Mutating an antibody Fv against KhpA

The starting design was an antibody Fv modelled against the bacterial RNA-binding protein KhpA.

Target sequence: MKQLVETIVKALVDSPEEVVVTEIAGEQSVTYEIKVGQKDTGKVIGKMGHTAQAIRTIIRAASAKTGKSATVQIDSMNDEQAETGLEEEQ

Starting design: VH: EVQLVESGGGLVQPGGSLRLSCAASGFDVRYRLIHWVRQAPGKGLEWVASIHAGKGWTYYADSVKGRFTISADTSKNTAYLQMNSLRAEDTAVYYCARAKSLNLVYVFAYWGQGTLVTVSS VL: DIQMTQSPSSLSASVGDRVTITCRASQSIGDELAWYQQKPGKAPKLLIYSASTLQSGVPSRFSGSRSGTDFTLTISSLQPEDFATYYCQQNNVDAPPTFGQGTKVEIK

All structures and binding effects here were computed and would need confirming by experiment. Numbering is sequential along each chain. Antibody residues are marked heavy or light, and all others are the target's.

Heavy CDR3 lay against a target strand, where heavy Leu102 and heavy Asn103 hydrogen-bonded to the backbone of Ile74. Heavy Arg32 paired with Asp75 and Asp79, heavy Trp57 and heavy Tyr59 covered the Gly46 to Met48 loop, and acidic residues of light CDR1 faced Arg56 and Arg60 on a helix. This design was the first reference, the running best against which a mutant was judged.

The first mutant combined light T53L in CDR2 with light N91D in CDR3. The threonine had only grazed Thr71, and the asparagine had made little contact with Gln53 and Arg56. The pair was predicted to be beneficial and became the reference. Light Leu53 packed against Thr71, and light Asp91 formed a salt bridge with Arg56. Either the packing or the charge pairing could have helped.

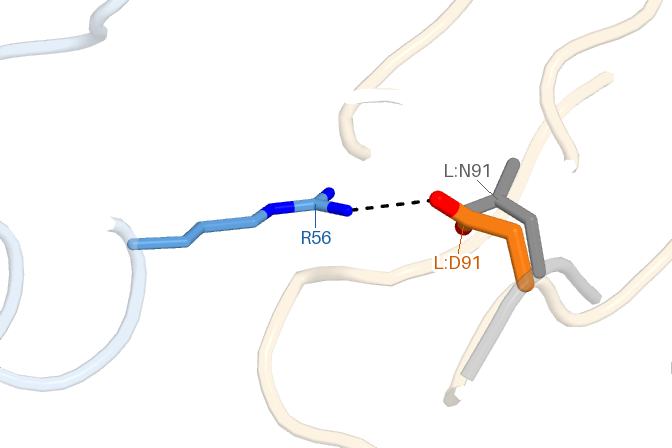
Light N91D beside target Arg56, with the old side chain gray, the new one orange and the target blue. These views use one predicted model apiece and draw its polar contacts as dashes; only those that persist from model to model count as bonds in the text.

Heavy S101K and L102R came next, both in CDR3. The serine had rested on Gln73, and the leucine among Thr41, Ile45, Ile74 and Asp75. The prediction was strongly deleterious, and the reference stayed. The mutant could not be placed reliably on the target. Burying a charge between two isoleucines was a plausible cost, though the lysine may also have contributed.

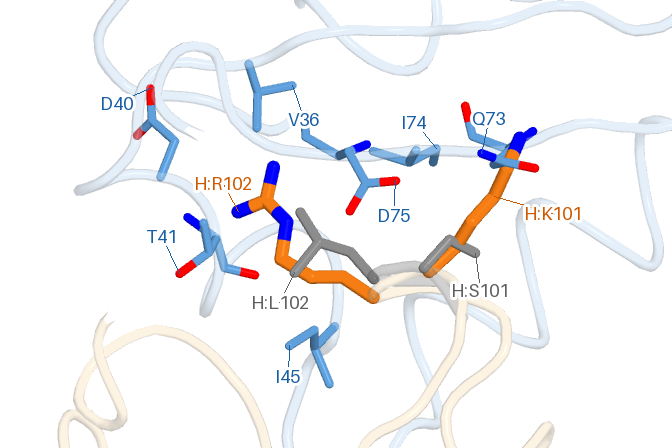
Heavy S101K and L102R laid onto the reference pose, near target Thr41, Ile45, Gln73 and Ile74.

Heavy S101Y changed only the serine beside Gln73. It was predicted to be strongly deleterious and was dropped. Again no dependable pose emerged. Both mutants with a large residue here had fared badly, suggesting that the site or the loop's shape left little room.

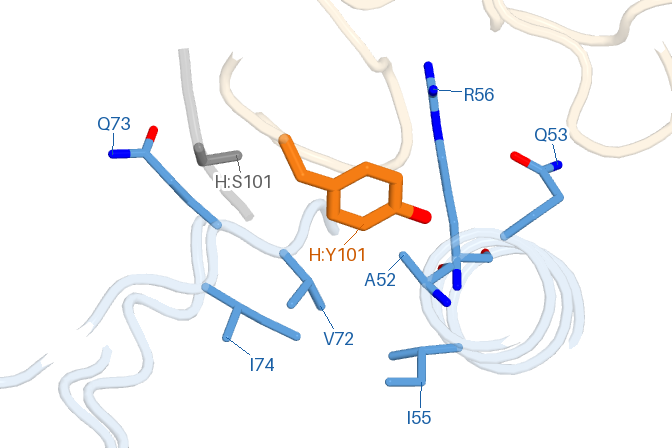
Heavy S101Y laid onto the reference pose, near target Arg56, Val72, Gln73 and Ile74.

Heavy N103D altered the CDR3 asparagine that hydrogen-bonded to the backbones of Val72 and Ile74. Its predicted effect was neutral, so the reference was unchanged. The aspartate kept the Ile74 bond, lost the Val72 bond and reached Arg56 through its own backbone, while light Asp91 lost its salt bridge. These gains and losses may have cancelled.

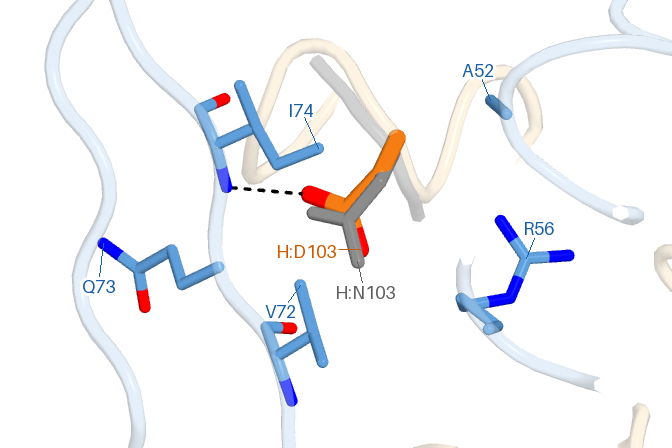
Heavy N103D with target Ala52, Arg56 and Val72 to Ile74.

Light V93D replaced a CDR3 valine lying against Gly49 and Gln53. This mutation was predicted to be deleterious and was set aside. The aspartate touched only Gln53, and light Ser50 lost a hydrogen bond to Arg56. A carboxylate with no charged partner was probably a poor substitute for nonpolar contact over the glycine.

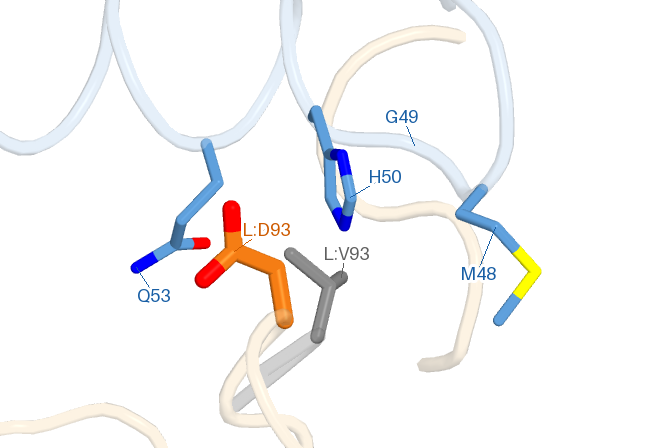
Light V93D with target Met48, Gly49, His50 and Gln53.

In heavy CDR2, H52F exchanged a histidine that only brushed Thr41, Gly42 and Ile45. Predicted to be beneficial, it entered the reference. The phenylalanine packed against Gly42 and Ile45, and elsewhere heavy Arg98 gained a salt bridge with Asp79. Glycine leaves a helix surface open, and a larger nonpolar ring likely covered that surface and the nearby isoleucine better.

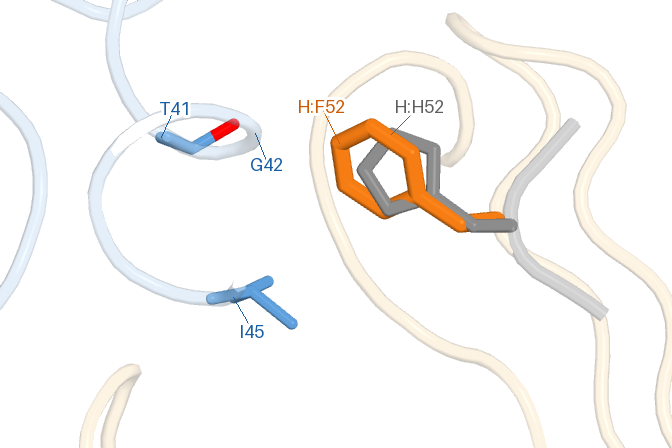
Heavy H52F with target Thr41, Gly42 and Ile45.

Light E32D shortened a CDR1 glutamate that hydrogen-bonded to Gln53 and leaned on Arg56. The change was predicted to be beneficial and was carried forward. The aspartate kept the Gln53 bond and formed salt bridges with both Arg56 and Arg60, although light Asp31 gave up its own bridges to them and heavy Arg98 lost its bridge to Asp79. The shorter side chain seemed to position the same charge better between the arginines.

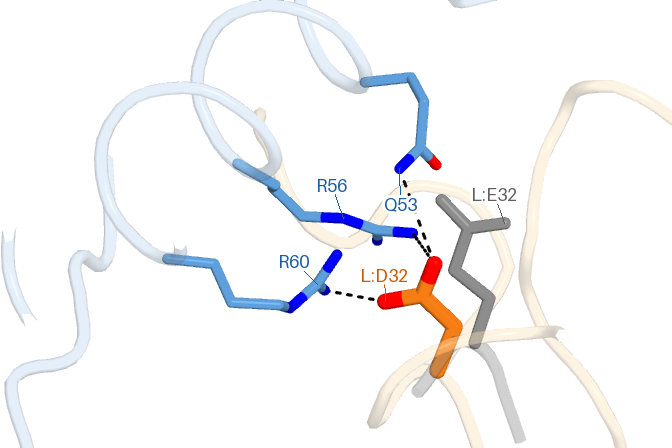
Light E32D with target Gln53, Arg56 and Arg60.

Heavy N103D was then made in this newer reference, where the asparagine bonded to the Val72 and Ile74 backbones and, through its own backbone, to Arg56. This time the prediction was deleterious, and asparagine stayed. The Val72 bond disappeared again, as did the bond from light Tyr49 to Gln73. Aspartate lacks the amide's hydrogen-bond donor, but that loss had been tolerated earlier, so its cost apparently depended on the surrounding residues.

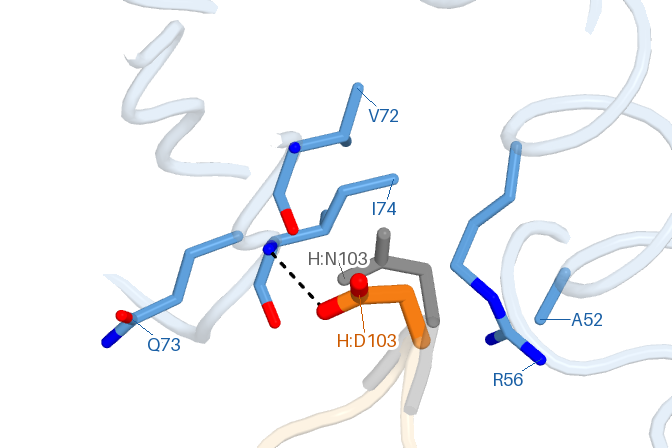
Heavy N103D with target Arg56, Val72, Gln73 and Ile74.

Heavy R32Y removed the CDR1 arginine that paired with Asp75 and Asp79. The mutant was predicted to be deleterious and was not kept. Tyrosine hydrogen-bonded to both aspartates and to the Ser76 backbone, while heavy Tyr31 lost its backbone bond to Thr41. Neutral hydrogen bonds probably could not replace a positive charge at this acidic patch.

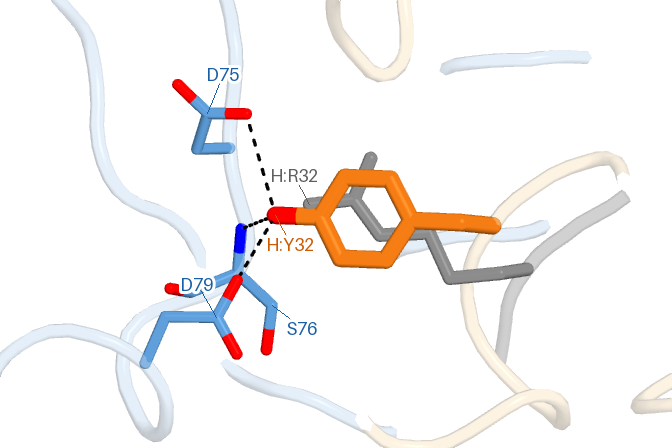
Heavy R32Y with target Asp75, Ser76 and Asp79.

Heavy N103S put a smaller polar residue in place of the asparagine, which bonded to the strand backbone and lay against Gln73 and Ile74. The predicted effect was deleterious, leaving the reference as it was. Serine kept the same hydrogen-bond partners but packed against Arg56 instead of Gln73. Asparagine may have fitted the strand more closely, though the contacts gave no clear explanation.

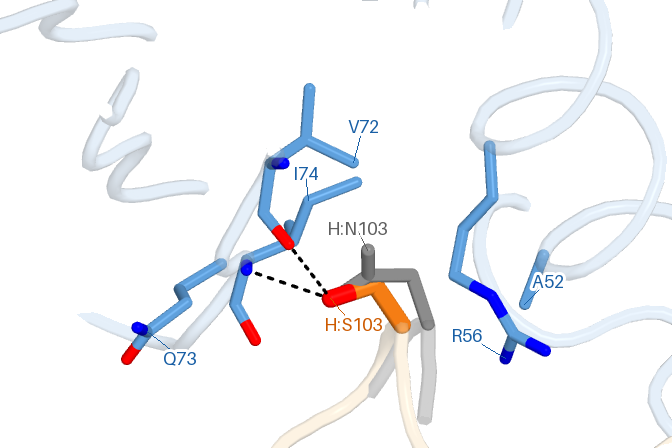
Heavy N103S with target Ala52, Arg56 and Val72 to Ile74.

Light D91N restored the starting residue where aspartate had paired with Arg56. The reversion was predicted to be deleterious, so aspartate remained. Asparagine scarcely reached Gln53 or Arg56, and heavy Leu104 also lost contact with Arg56. Because the two side chains are nearly the same size, this single mutation pointed to the charge of light Asp91 as useful in its own right.

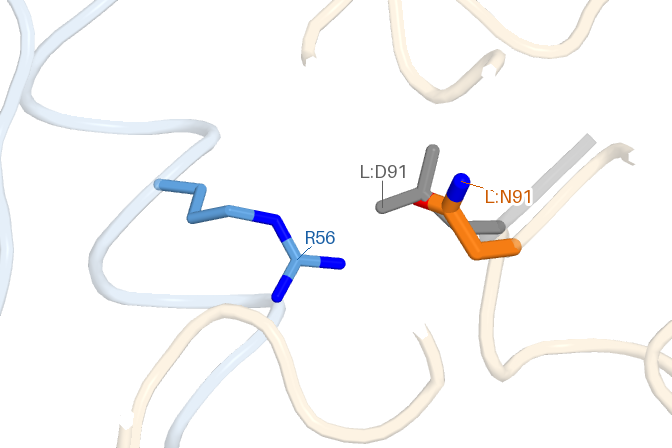
Light D91N with target Arg56.

Heavy V105P in CDR3 was combined with light L53R. The valine had touched Ile45, and the leucine Thr71. Together they were predicted to be strongly beneficial, and the mutant became the reference. Heavy Pro105 contacted both Ile45 and Ala52, heavy Leu102 gained Val44, and light Arg53 hydrogen-bonded to Ser69 and the Ala70 backbone. Proline may have stiffened the loop in a well-fitting shape while arginine reached new polar partners, but their shares could not be separated.

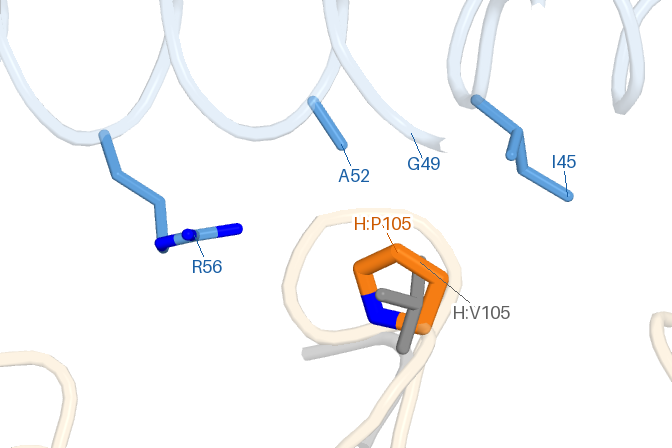
Heavy V105P with target Ile45, Gly49, Ala52 and Arg56.

Heavy P105T then replaced the proline seated on Ile45 and Ala52. A strongly deleterious effect was predicted, and proline was retained. Threonine made only glancing contacts, heavy Leu104 came away from Arg56, and light Arg53 lost its Ala70 bond. This supported a role for proline's nonpolar ring or constrained backbone, although the comparison was with threonine rather than the original valine.

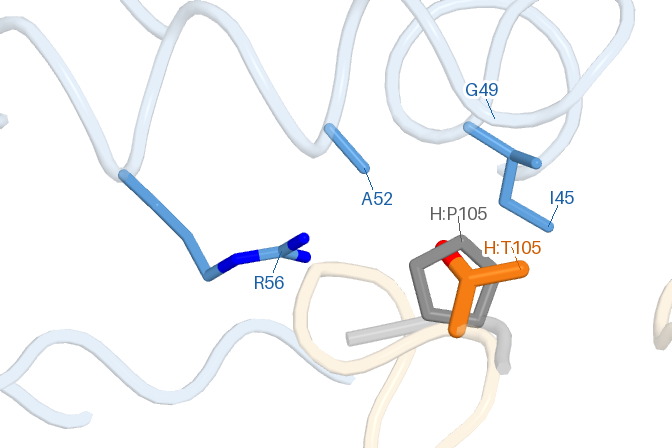
Heavy P105T with target Ile45, Gly49, Ala52 and Arg56.

Heavy L33F and light D32P changed CDR1 of each chain. The leucine had hardly reached Ile45, whereas the aspartate had paired with Arg56 and Arg60. The combination was predicted to be deleterious and was discarded. Heavy Phe33 packed against Ile45 and light Pro32 against Arg56, but both salt bridges were gone. Losing them likely outweighed any added packing, though neither mutation was tested alone.

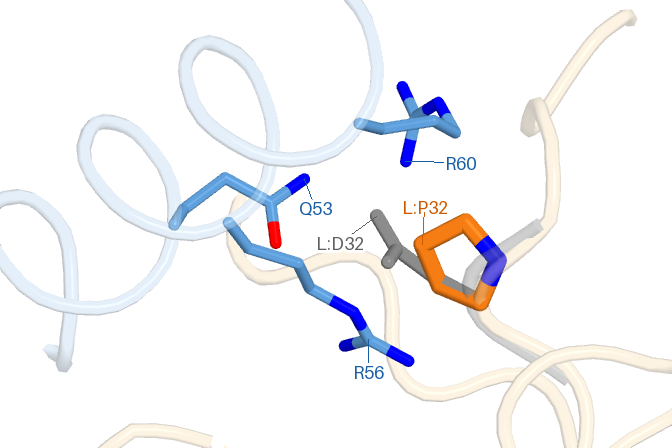
Light D32P with target Gln53, Arg56 and Arg60.

Heavy D28Y and Y31Q were made together in CDR1. The aspartate had skimmed Gln38, and the tyrosine had lain against Gln38, Lys39 and Thr41. The pair was predicted to be neutral and was not adopted. Heavy Tyr28 contacted Asp79, Ala82, Glu87 and Glu88, while heavy Gln31 hydrogen-bonded to Thr41 and the Gln38 backbone. Contacts with the target's acidic, possibly mobile tail may have been worth little, or may have offset the loss of the original aromatic ring.

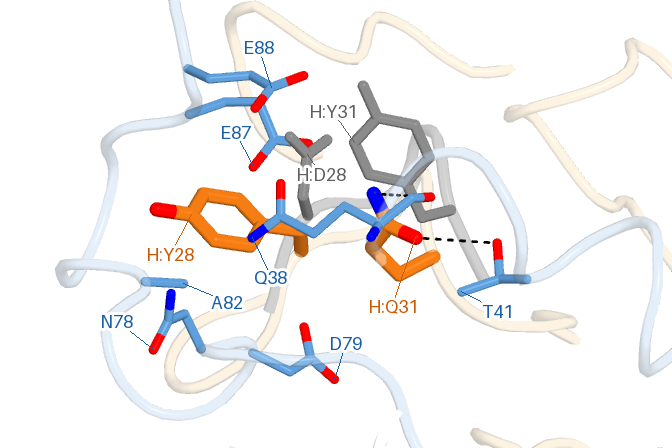
Heavy D28Y and Y31Q with target Gln38, Thr41, Asp79, Ala82, Glu87 and Glu88.

The best design overall carried heavy H52F and V105P with light E32D, T53R and N91D. Relative to the start, this set was predicted to be strongly beneficial, and its interface was modelled with confidence.

Final design: VH: EVQLVESGGGLVQPGGSLRLSCAASGFDVRYRLIHWVRQAPGKGLEWVASIFAGKGWTYYADSVKGRFTISADTSKNTAYLQMNSLRAEDTAVYYCARAKSLNLPYVFAYWGQGTLVTVSS VL: DIQMTQSPSSLSASVGDRVTITCRASQSIGDDLAWYQQKPGKAPKLLIYSASRLQSGVPSRFSGSRSGTDFTLTISSLQPEDFATYYCQQDNVDAPPTFGQGTKVEIK

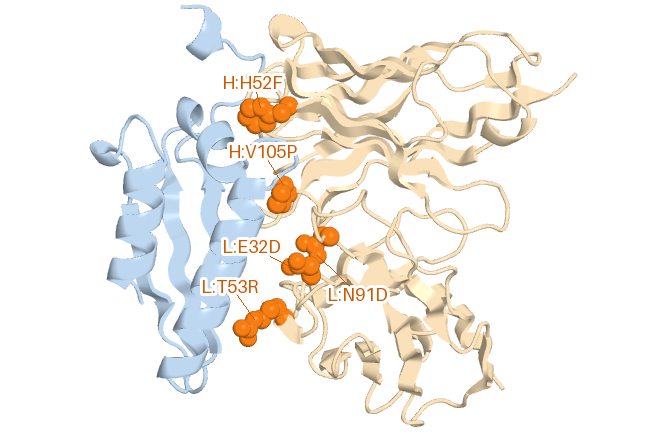
The final complex, with the target pale blue, the antibody pale orange and side chains that differ from the start as orange spheres.

Against KhpA, the predictions favored a closely fitting nonpolar center with matched charges on either side. Heavy Phe52, heavy Leu102 and heavy Pro105 gathered around target Ile45. Along the Val72 to Ile74 strand, the preferred loop kept a small serine at heavy 101 and an asparagine at heavy 103 that bonded to the target backbone. Target Arg56 and Arg60 were best met by aspartates at light 32 and light 91, and target Asp75 and Asp79 by arginine at heavy 32. Valine suited light 93, and arginine at light 53 added hydrogen bonds, though its own effect was never isolated.

The predictions disfavored bulk at heavy 101, aspartate or serine at heavy 103, threonine at heavy 105, aspartate at light 93, and removing the charge from heavy 32 or light 91. Arginine at heavy 102 and proline at light 32 were suspect as well, but were seen only in double mutants. Extra contacts alone did not ensure a predicted gain, particularly when they came at the cost of complementary charge.